# Side-chain replacements in a nanobody against a thermonuclease family protein

The target is a thermonuclease family protein from Enterobacteriaceae.

Target sequence: MLTAAATEIRIRLAGIDEPENGQPFGPRARQFLASRVAGRMVDILGDTRDRYGRVLGTLWADGRDINAELVCGGMAWAFRVRSEAQNPAYLQCENAAREQKKGLWRKPLRPDV

Starting nanobody, numbered sequentially along the chain: QVQLVESGGGLVQAGGSLRLSCAASGYTDGIIAEGWFRQAPGKEREGVAAMFFYVPSTLYADSVKGRFTISRDKGKNTVYLQMDSLKPEDTATYYCAALLQLRVSEVSLHWGQGTQVTVSS

Backbone model:
């Protein structure tokens, strides 16, 4: 549960990363997130801040890790340090999303369907 | 980025009605959900109602179902909370909140300054 102490709270979603340049972000990605949290109270777990002042957090809704669902749905990548994925469960989600051609994986480096 | 301004609070007798407004300005295309929270003295803040922008979904706390209605005027970037059949236990400071997705990996939560609702017996 968030405090009401500030008028804006920025949250960096822990364990996930953004697609490379040239990948679209817009209503579809927002619709995906909205659909995963709709009708639920969402908790933010994490109180560590990064060097930009953002809360490093995981969104939880009704026992579900929403950060993981973004990766499983193909909206995000598993976060990596020196090419090494830092969360094995998120990497598993990413591999499944790629295999199922979800979200970002619908349009590989070369056009197909 | 986004600013939220509440209005419409005040004093009303039990059984009465009020309509709260939350006007959003700035980067409003990023808002994926907007809603109302309230906090009474000595109590923790609780969610009251929420509306989701990219999916047809609304959420109400059990204590307000059937009495409160959340709605949106997209042209004015304004979300309303119609509060009917008000009870003294609805007395609280009401806060508008918006959840924005700025990037796939970054969201932000924005709060208004709050508006006081007081329901007298």
């Amino acid at each position: 549960m968030l405090t009401a102490a500030a008028t804006e709270i920025r949250i960096r979603l822990a364990g996930i990363d953004e697609p490379e340049n040239g990948q679209p972000f817009g209503p579809r990605a927002r619709q995906f997130l909205a659909s995963r949290v709709a009708g639920r109270m969402v908790d933010i777990l994490g109180d560590t801040r990064d060097r930009y002042g953002r809360v490093l957090g995981t969104l939880w809704a009704d026992g579900r890790d929403i950060n993981a669902e973004l990766v499983c749905g193909g909206m995000a990548w598993a976060f990596r340090v020196r090419s090494e994925a830092q969360n094995p469960a998120y990497l598993q989600c990413e591999n499944a999303a790629r295999e199922q051609k979800k979200g970002l994986w619908r349009k590989p480096l070369r056009p197909d369907v | 980025q986004v600013q939220l301004v509440e209005s419409g609070g005040g004093l009303v007798q039990a059984g009465g009605s009020l309509r709260l407004s939350c006007a959003a300005s700035g980067y409003t295309d990023g808002i994926i959900a907007e809603g109302w929270f309230r906090q009474a003295p000595g109590k923790e803040r609780e969610g009251v109602a929420a509306m989701f922008f990219y999916v047809p979904s609304t959420l109400y706390a059990d204590s307000v179902k059937g009495r409160f209605t959340i709605s949106r005027d997209k042209g004015k970037n304004t979300v309303y909370l119609q509060m009917d059949s008000l009870k003294p236990e609805d007395t609280a400071t009401y806060y508008c909140a918006a959840l924005l997705q700025l990037r796939v990996s970054e969201v932000s939560l924005h709060w208004g300054q709050g508006t006081q609702v007081t329901v007298s017996s």

All structures and binding outcomes here are computed predictions, not measurements.

## Ser105Thr

Ser105, in the binder's CDR3 loop, pairs its backbone with target Leu13, rests against Ile16 and hydrogen-bonds to Glu18. Should the binder carry Ser105Thr, its affinity is predicted to rise above that of the starting design.

Threonine keeps those interactions and also packs against target Arg12, Asp17 and Glu18. Its extra methyl group probably fills spare room while the hydroxyl continues to bond. Thr105 is carried forward.

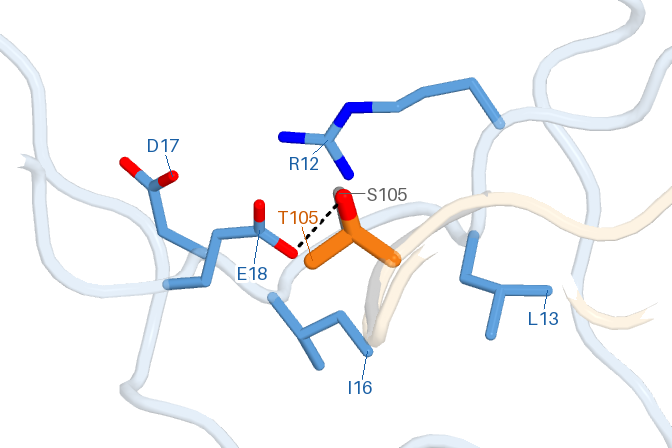
Ser105Thr, with the old side chain in gray, the new one in orange, and target Arg12, Leu13, Ile16, Asp17 and Glu18 in blue. Throughout, dashed lines are the polar contacts of just the one model drawn; the text goes by what most predictions agree on, which may be fewer bonds.

## Glu106Asp

Glu106 in CDR3 forms salt bridges with target Arg10 and Arg54. As long as Glu106Asp is included, the binder is expected to underperform the best design so far.

Aspartate retains only the bridge to Arg54. It has the same charge but is one methylene shorter, apparently too short to reach both arginines. Glu106 stays.

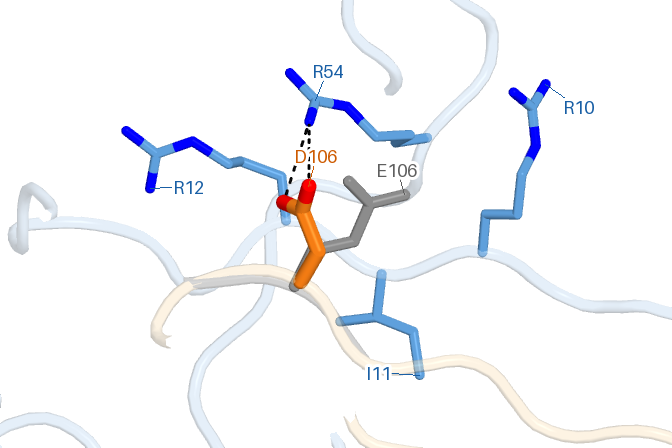
Glu106Asp beside target Arg10, Ile11, Arg12 and Arg54.

## Leu59Phe

The binder's Leu59, in CDR2, lies against Gly39 in a target loop. Set against the best design so far, the Leu59Phe mutant is predicted to outperform it.

Phenylalanine touches target Met41 as well as Gly39, and binder Phe52 now meets Gly39 too. Glycine leaves its backbone exposed, and a broad ring can plausibly cover that surface while reaching the methionine. Phe59 is carried forward.

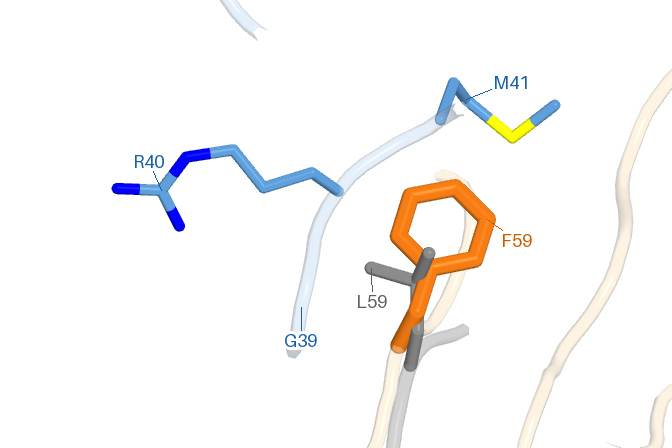
Leu59Phe with target Gly39, Arg40 and Met41.

## Phe59Ile

Isoleucine now replaces the binder ring that spans target Gly39 and Met41. In this model, Phe59Ile appears to leave the binder worse at binding the target.

Like leucine, isoleucine touches only Gly39, and binder Phe52 loses its own contact with that glycine. All three side chains tried here are hydrophobic, so reach and shape probably make the difference. Phe59 stays.

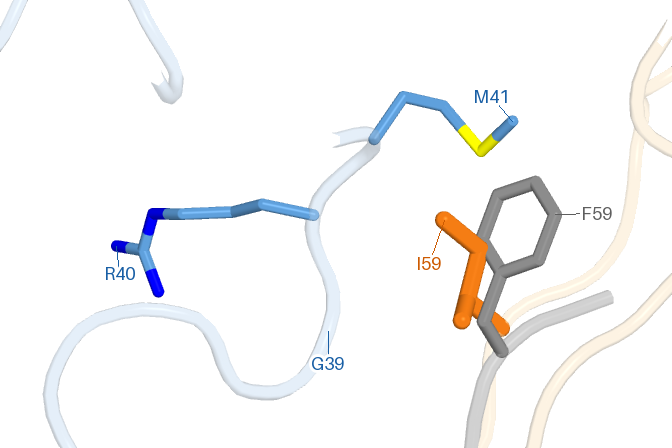
Phe59Ile with target Gly39, Arg40 and Met41.

## Leu109Phe

Leu109 in CDR3 makes a backbone-to-backbone hydrogen bond with Ile9 on a target strand. Should the binder carry Leu109Phe, its predicted affinity holds about steady.

The bond persists, and binder Trp111 gains contact with target Glu8 and Ile9, but the new ring finds no steady partner. An interaction made through the backbone may be largely indifferent to this exchange. Leu109 stays.

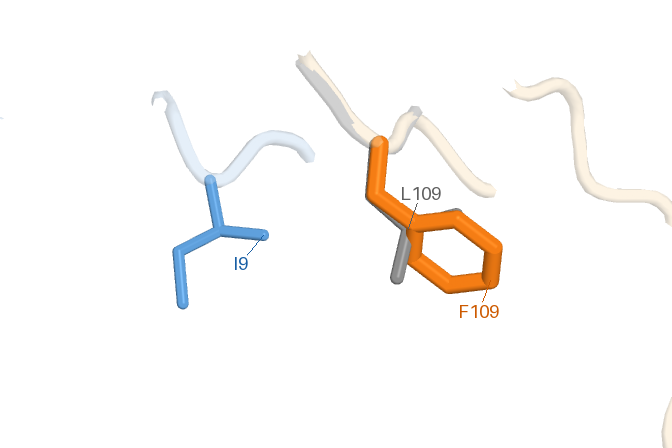
Leu109Phe next to target Ile9.

## Gln101Val

Gln101 in CDR3 packs against target Phe25 and Leu33 and shares a backbone hydrogen bond with Arg30. With Gln101Val included, the binder is expected to fall behind the best design so far.

Valine touches Arg30 but keeps none of glutamine's interactions, and the hydrogen bond from binder Tyr27 to Arg30 also disappears. A short, branched, nonpolar side chain seems unable to supply the reach and bonding that suit this site. Gln101 stays.

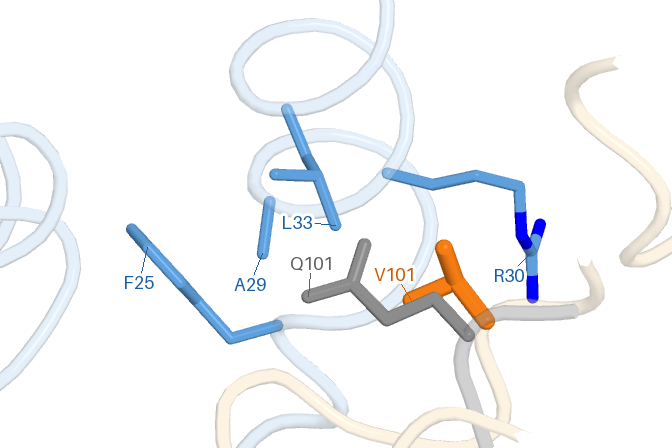
Gln101Val among target Phe25, Ala29, Arg30 and Leu33.

## His110Tyr

His110 in CDR3 rests against target Glu8. Compared with the best design so far, the His110Tyr mutant is predicted to roughly match it.

Tyrosine keeps the contact and adds a hydrogen bond to Glu8. Binder Ser108 also bonds to Glu8 but leaves target Arg10. New hydrogen bonds may bring little when they merely replace bonds to water. His110 stays.

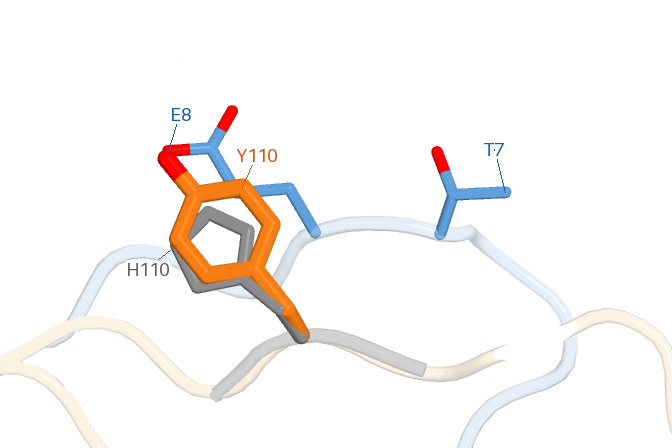
His110Tyr beside target Thr7 and Glu8.

## Ala33Leu

Ala33, in the binder's CDR1, has no steady contact with the target. In this model, Ala33Leu appears to make the nanobody a better binder.

Leucine only grazes target Val37 and Val42, while elsewhere binder Leu109 gains packing against target Ile9. The larger side chain may fill a hydrophobic gap or brace neighboring loops, though such light contacts do not fully explain the gain. Leu33 is carried forward.

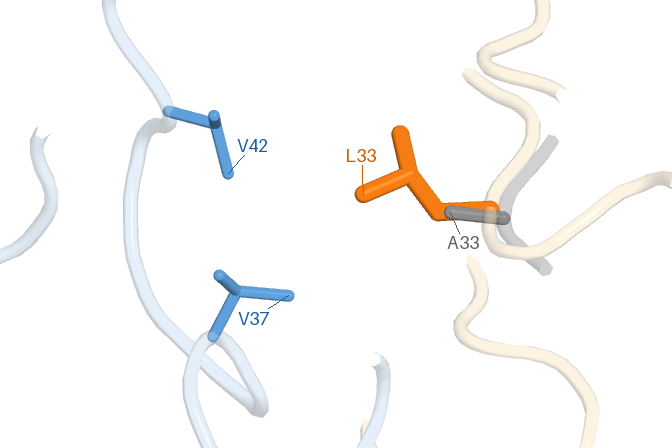
Ala33Leu near target Val37 and Val42.

## Val55Asp

Val55 in CDR2 sits against Ala34 and Ser35 on a target helix. Should the binder carry Val55Asp, its affinity is predicted to fall.

Aspartate touches target Ala38 instead. Binder Tyr27, Tyr54 and Phe59 lose their contacts with target Arg30, Pro27 and Gly39, respectively. A carboxylate is costly to remove from water without a compensating partner, and it probably unsettles the fit along the helix. Val55 stays.

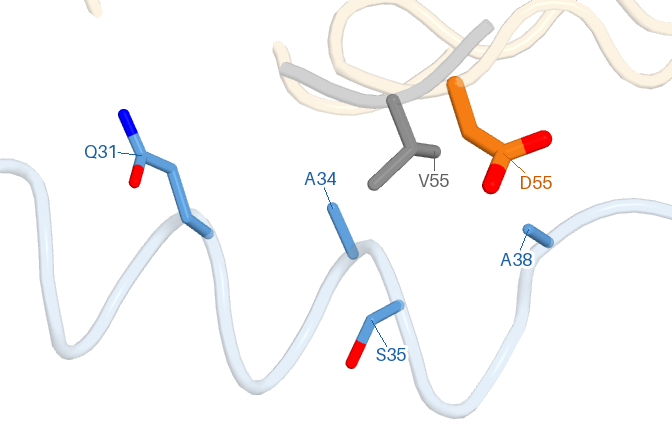
Val55Asp with target Gln31, Ala34, Ser35 and Ala38.

## His110Asn

A small amide replaces the ring of binder His110, which leans on target Glu8. As long as His110Asn is included, the binder is expected to track the best design so far closely.

Asparagine still touches Glu8, although binder Leu109 loses its packing against target Ile9. A ring therefore seems unnecessary at position 110. His110 stays.

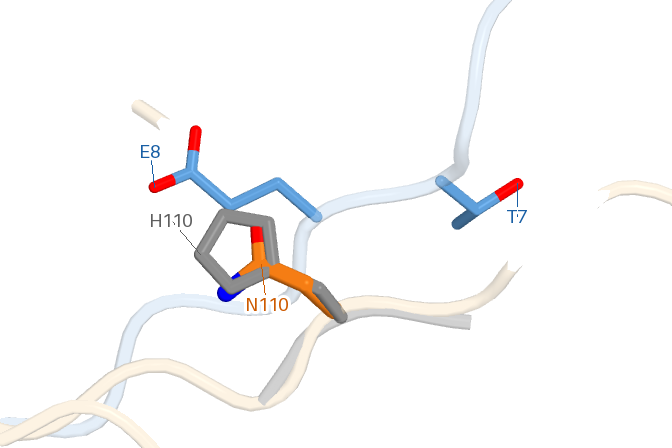
His110Asn beside target Thr7 and Glu8.

## His110Gln

Glutamine, a longer amide, takes the place of the same histidine next to target Glu8. In predicted standing, the His110Gln mutant is about level with the best design so far.

Glutamine maintains the contact, and binder Ser108 gains a hydrogen bond to Glu8. As with tyrosine, extra bonding to this glutamate seems to offer little net benefit. His110 stays.

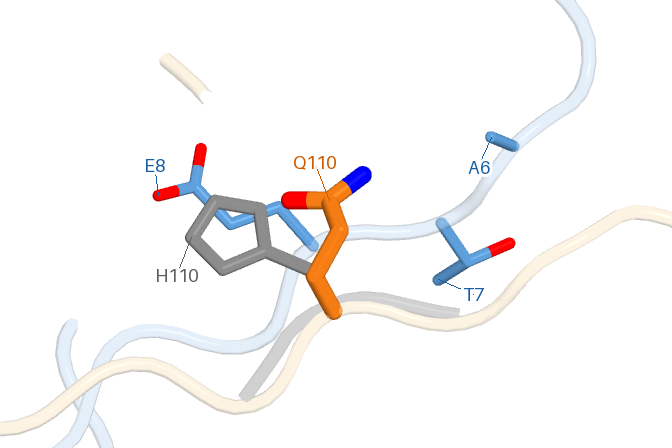
His110Gln beside target Ala6, Thr7 and Glu8.

## Arg103Phe

Arg103 in CDR3 lies against target Glu18 and forms a salt bridge with it. In this model, Arg103Phe appears to weaken binding.

Phenylalanine hardly reaches Glu18, and binder Gln101 loses contact with target Phe25. The lost charge pair is the likeliest cause, since a nonpolar ring offers a carboxylate little in return. Arg103 stays.

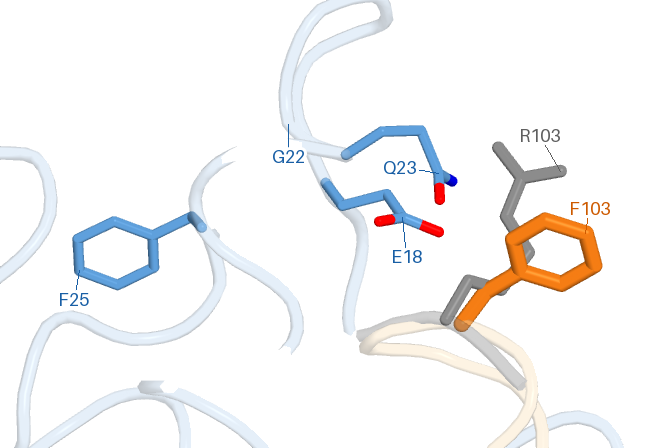
Arg103Phe with target Glu18, Gly22, Gln23 and Phe25.

## Ser57Phe

Ser57 in CDR2 touches target Ala38 and hydrogen-bonds to the backbone of Gly39. Should the binder carry Ser57Phe, its computed affinity drops.

Phenylalanine still meets Ala38 but has no hydroxyl to make the bond. The target loop that suits a ring at binder position 59 thus seems to prefer a small polar group at position 57. Ser57 stays.

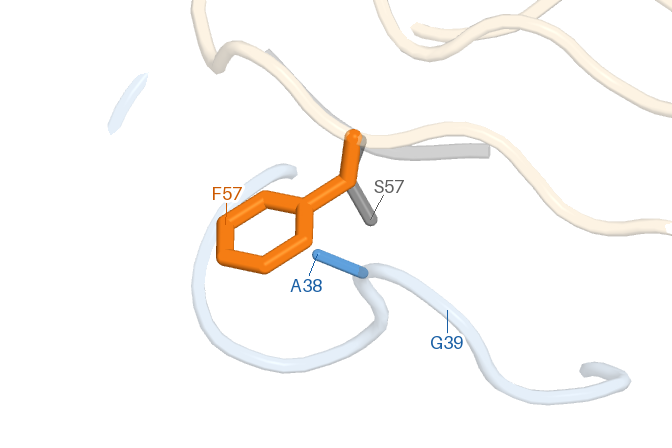
Ser57Phe next to target Ala38 and Gly39.

## Val107Thr

Val107 in CDR3 pairs its backbone with target Ile11 and packs against Ile11 and Leu13. With Val107Thr included, the binder is predicted to stay close to the best design so far.

Threonine keeps the backbone bond and the Leu13 contact. Packing against Ile11 is lost, as is the backbone hydrogen bond between binder Thr105 and target Glu18. Threonine's valine-like shape probably preserves enough of the fit. Val107 stays.

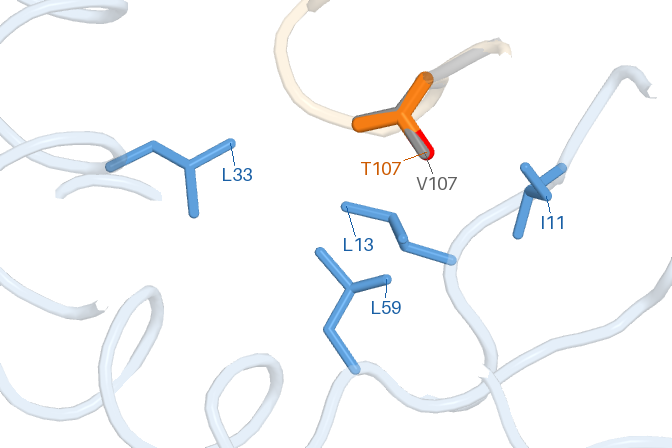
Val107Thr among target Ile11, Leu13, Leu33 and Leu59.

## His110Ala

This replacement trims binder His110, the neighbor of target Glu8, to a methyl side chain. Measured only by prediction against the best design so far, His110Ala comes out about even.

Alanine just brushes target Thr7 and Glu8, while binder Ser108 packs against Glu8 and hydrogen-bonds to it. Together with the tyrosine, asparagine and glutamine mutants, this suggests that the side chain at 110 contributes little. His110 stays.

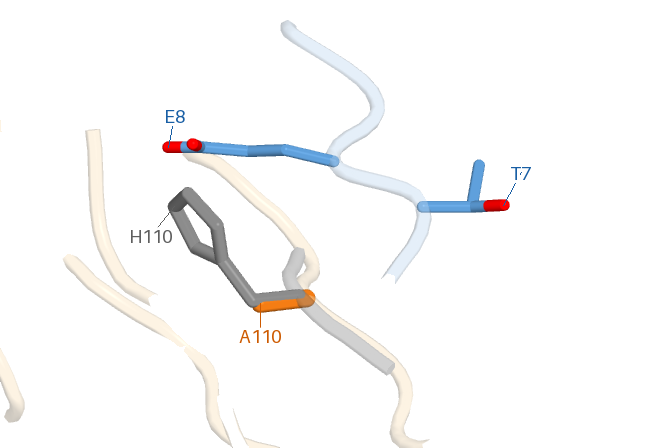
His110Ala beside target Thr7 and Glu8.

## Leu109Tyr

Binder Leu109 now packs against target Ile9 and Ile44, in addition to its backbone bond with Ile9. In this model, Leu109Tyr appears to leave binding no better or worse.

Tyrosine gives up the packing but keeps the bond, and binder Val107 gains contact with target Leu59. As with phenylalanine here, backbone pairing seems to matter more than the side chain. Leu109 stays.

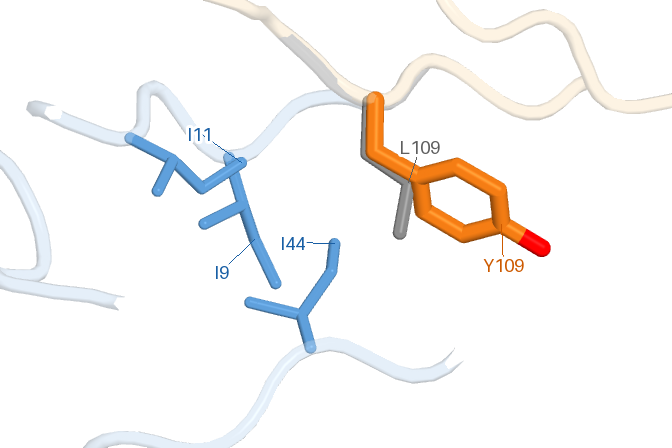
Leu109Tyr with target Ile9, Ile11 and Ile44.

## Val104Met

Val104 in CDR3 has a backbone hydrogen bond with target Glu18 and touches Glu18 and Ala76. Should the binder carry Val104Met, its affinity is expected to remain much the same.

Methionine preserves the Glu18 interactions and exchanges Ala76 for the target's Phe25 and Leu104, while binder Thr105 loses contact with target Arg12. These gains and losses plausibly cancel. Val104 stays.

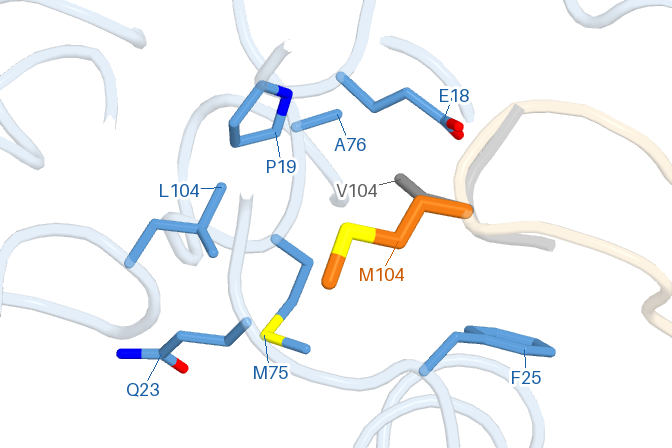
Val104Met with nearby target residues, including Glu18, Phe25, Ala76 and Leu104.

## Phe52Leu

Phe52 in CDR2 covers target Val37, Ala38 and Gly39, where a helix gives way to a loop. Set against the best design so far, the Phe52Leu mutant is predicted to underperform it by a wide margin.

Leucine touches target Ala34 and Ala38 but no longer Val37 or Gly39. Although hydrophobic, it probably lacks the broad, flat face needed to cover the end of the helix. Phe52 stays.

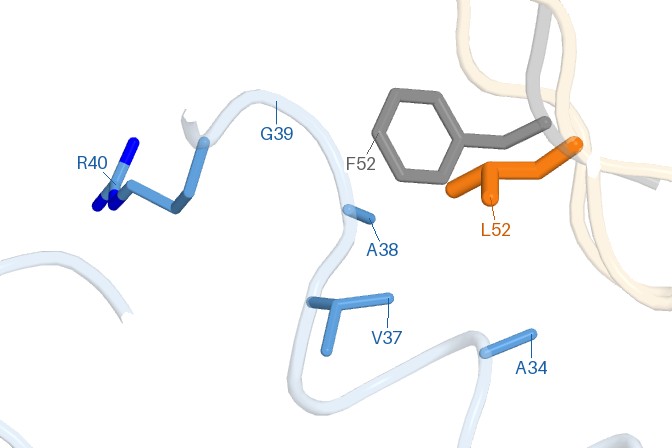
Phe52Leu with target Ala34, Val37, Ala38, Gly39 and Arg40.

## Ala33Leu, Leu59Phe and Ser105Thr together

The best design overall carries these three replacements and is predicted to bind far better than the starting nanobody, with a confidently modelled interface.

Final sequence: QVQLVESGGGLVQAGGSLRLSCAASGYTDGIILEGWFRQAPGKEREGVAAMFFYVPSTFYADSVKGRFTISRDKGKNTVYLQMDSLKPEDTATYYCAALLQLRVTEVSLHWGQGTQVTVSS

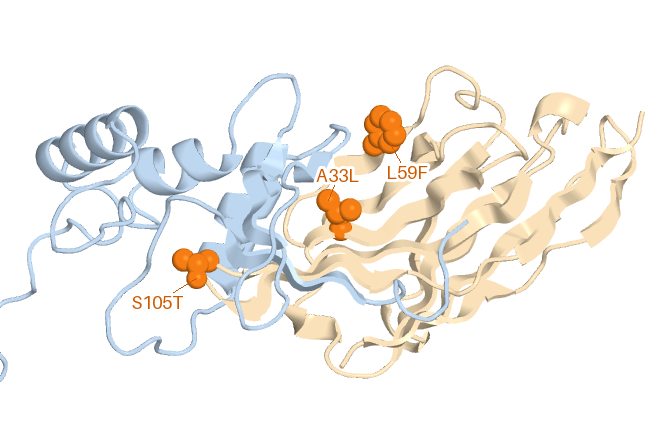
The whole final complex, with the target in pale blue, the binder in pale orange, and the side chains from Ala33Leu, Leu59Phe and Ser105Thr as orange spheres.

The predictions favor a binder whose CDR3 runs alongside a target strand, with binder positions 105, 107, 109 and 111 pairing through the backbone with target Leu13, Ile11, Ile9 and Thr7. Near this pairing, they favor threonine at 105 for both packing and hydrogen bonding, glutamate at 106 to reach target Arg10 and Arg54, arginine at 103 opposite target Glu18, and the long, polar glutamine at 101. Positions 104, 107, 109 and especially 110 tolerate the replacements tried without clear gain.

Along the target helix and the loop after it, the predictions favor aromatic rings at binder positions 52 and 59, a small nonpolar side chain at 55, a hydrogen-bonding serine at 57 and leucine over alanine at 33. They argue against shortening the side chains at 101 and 106, putting a negative charge at 55, or trading the polar partners at 57 and 103 for nonpolar rings. They also disfavor aliphatic substitutes for the CDR2 phenylalanines, most strongly at 52.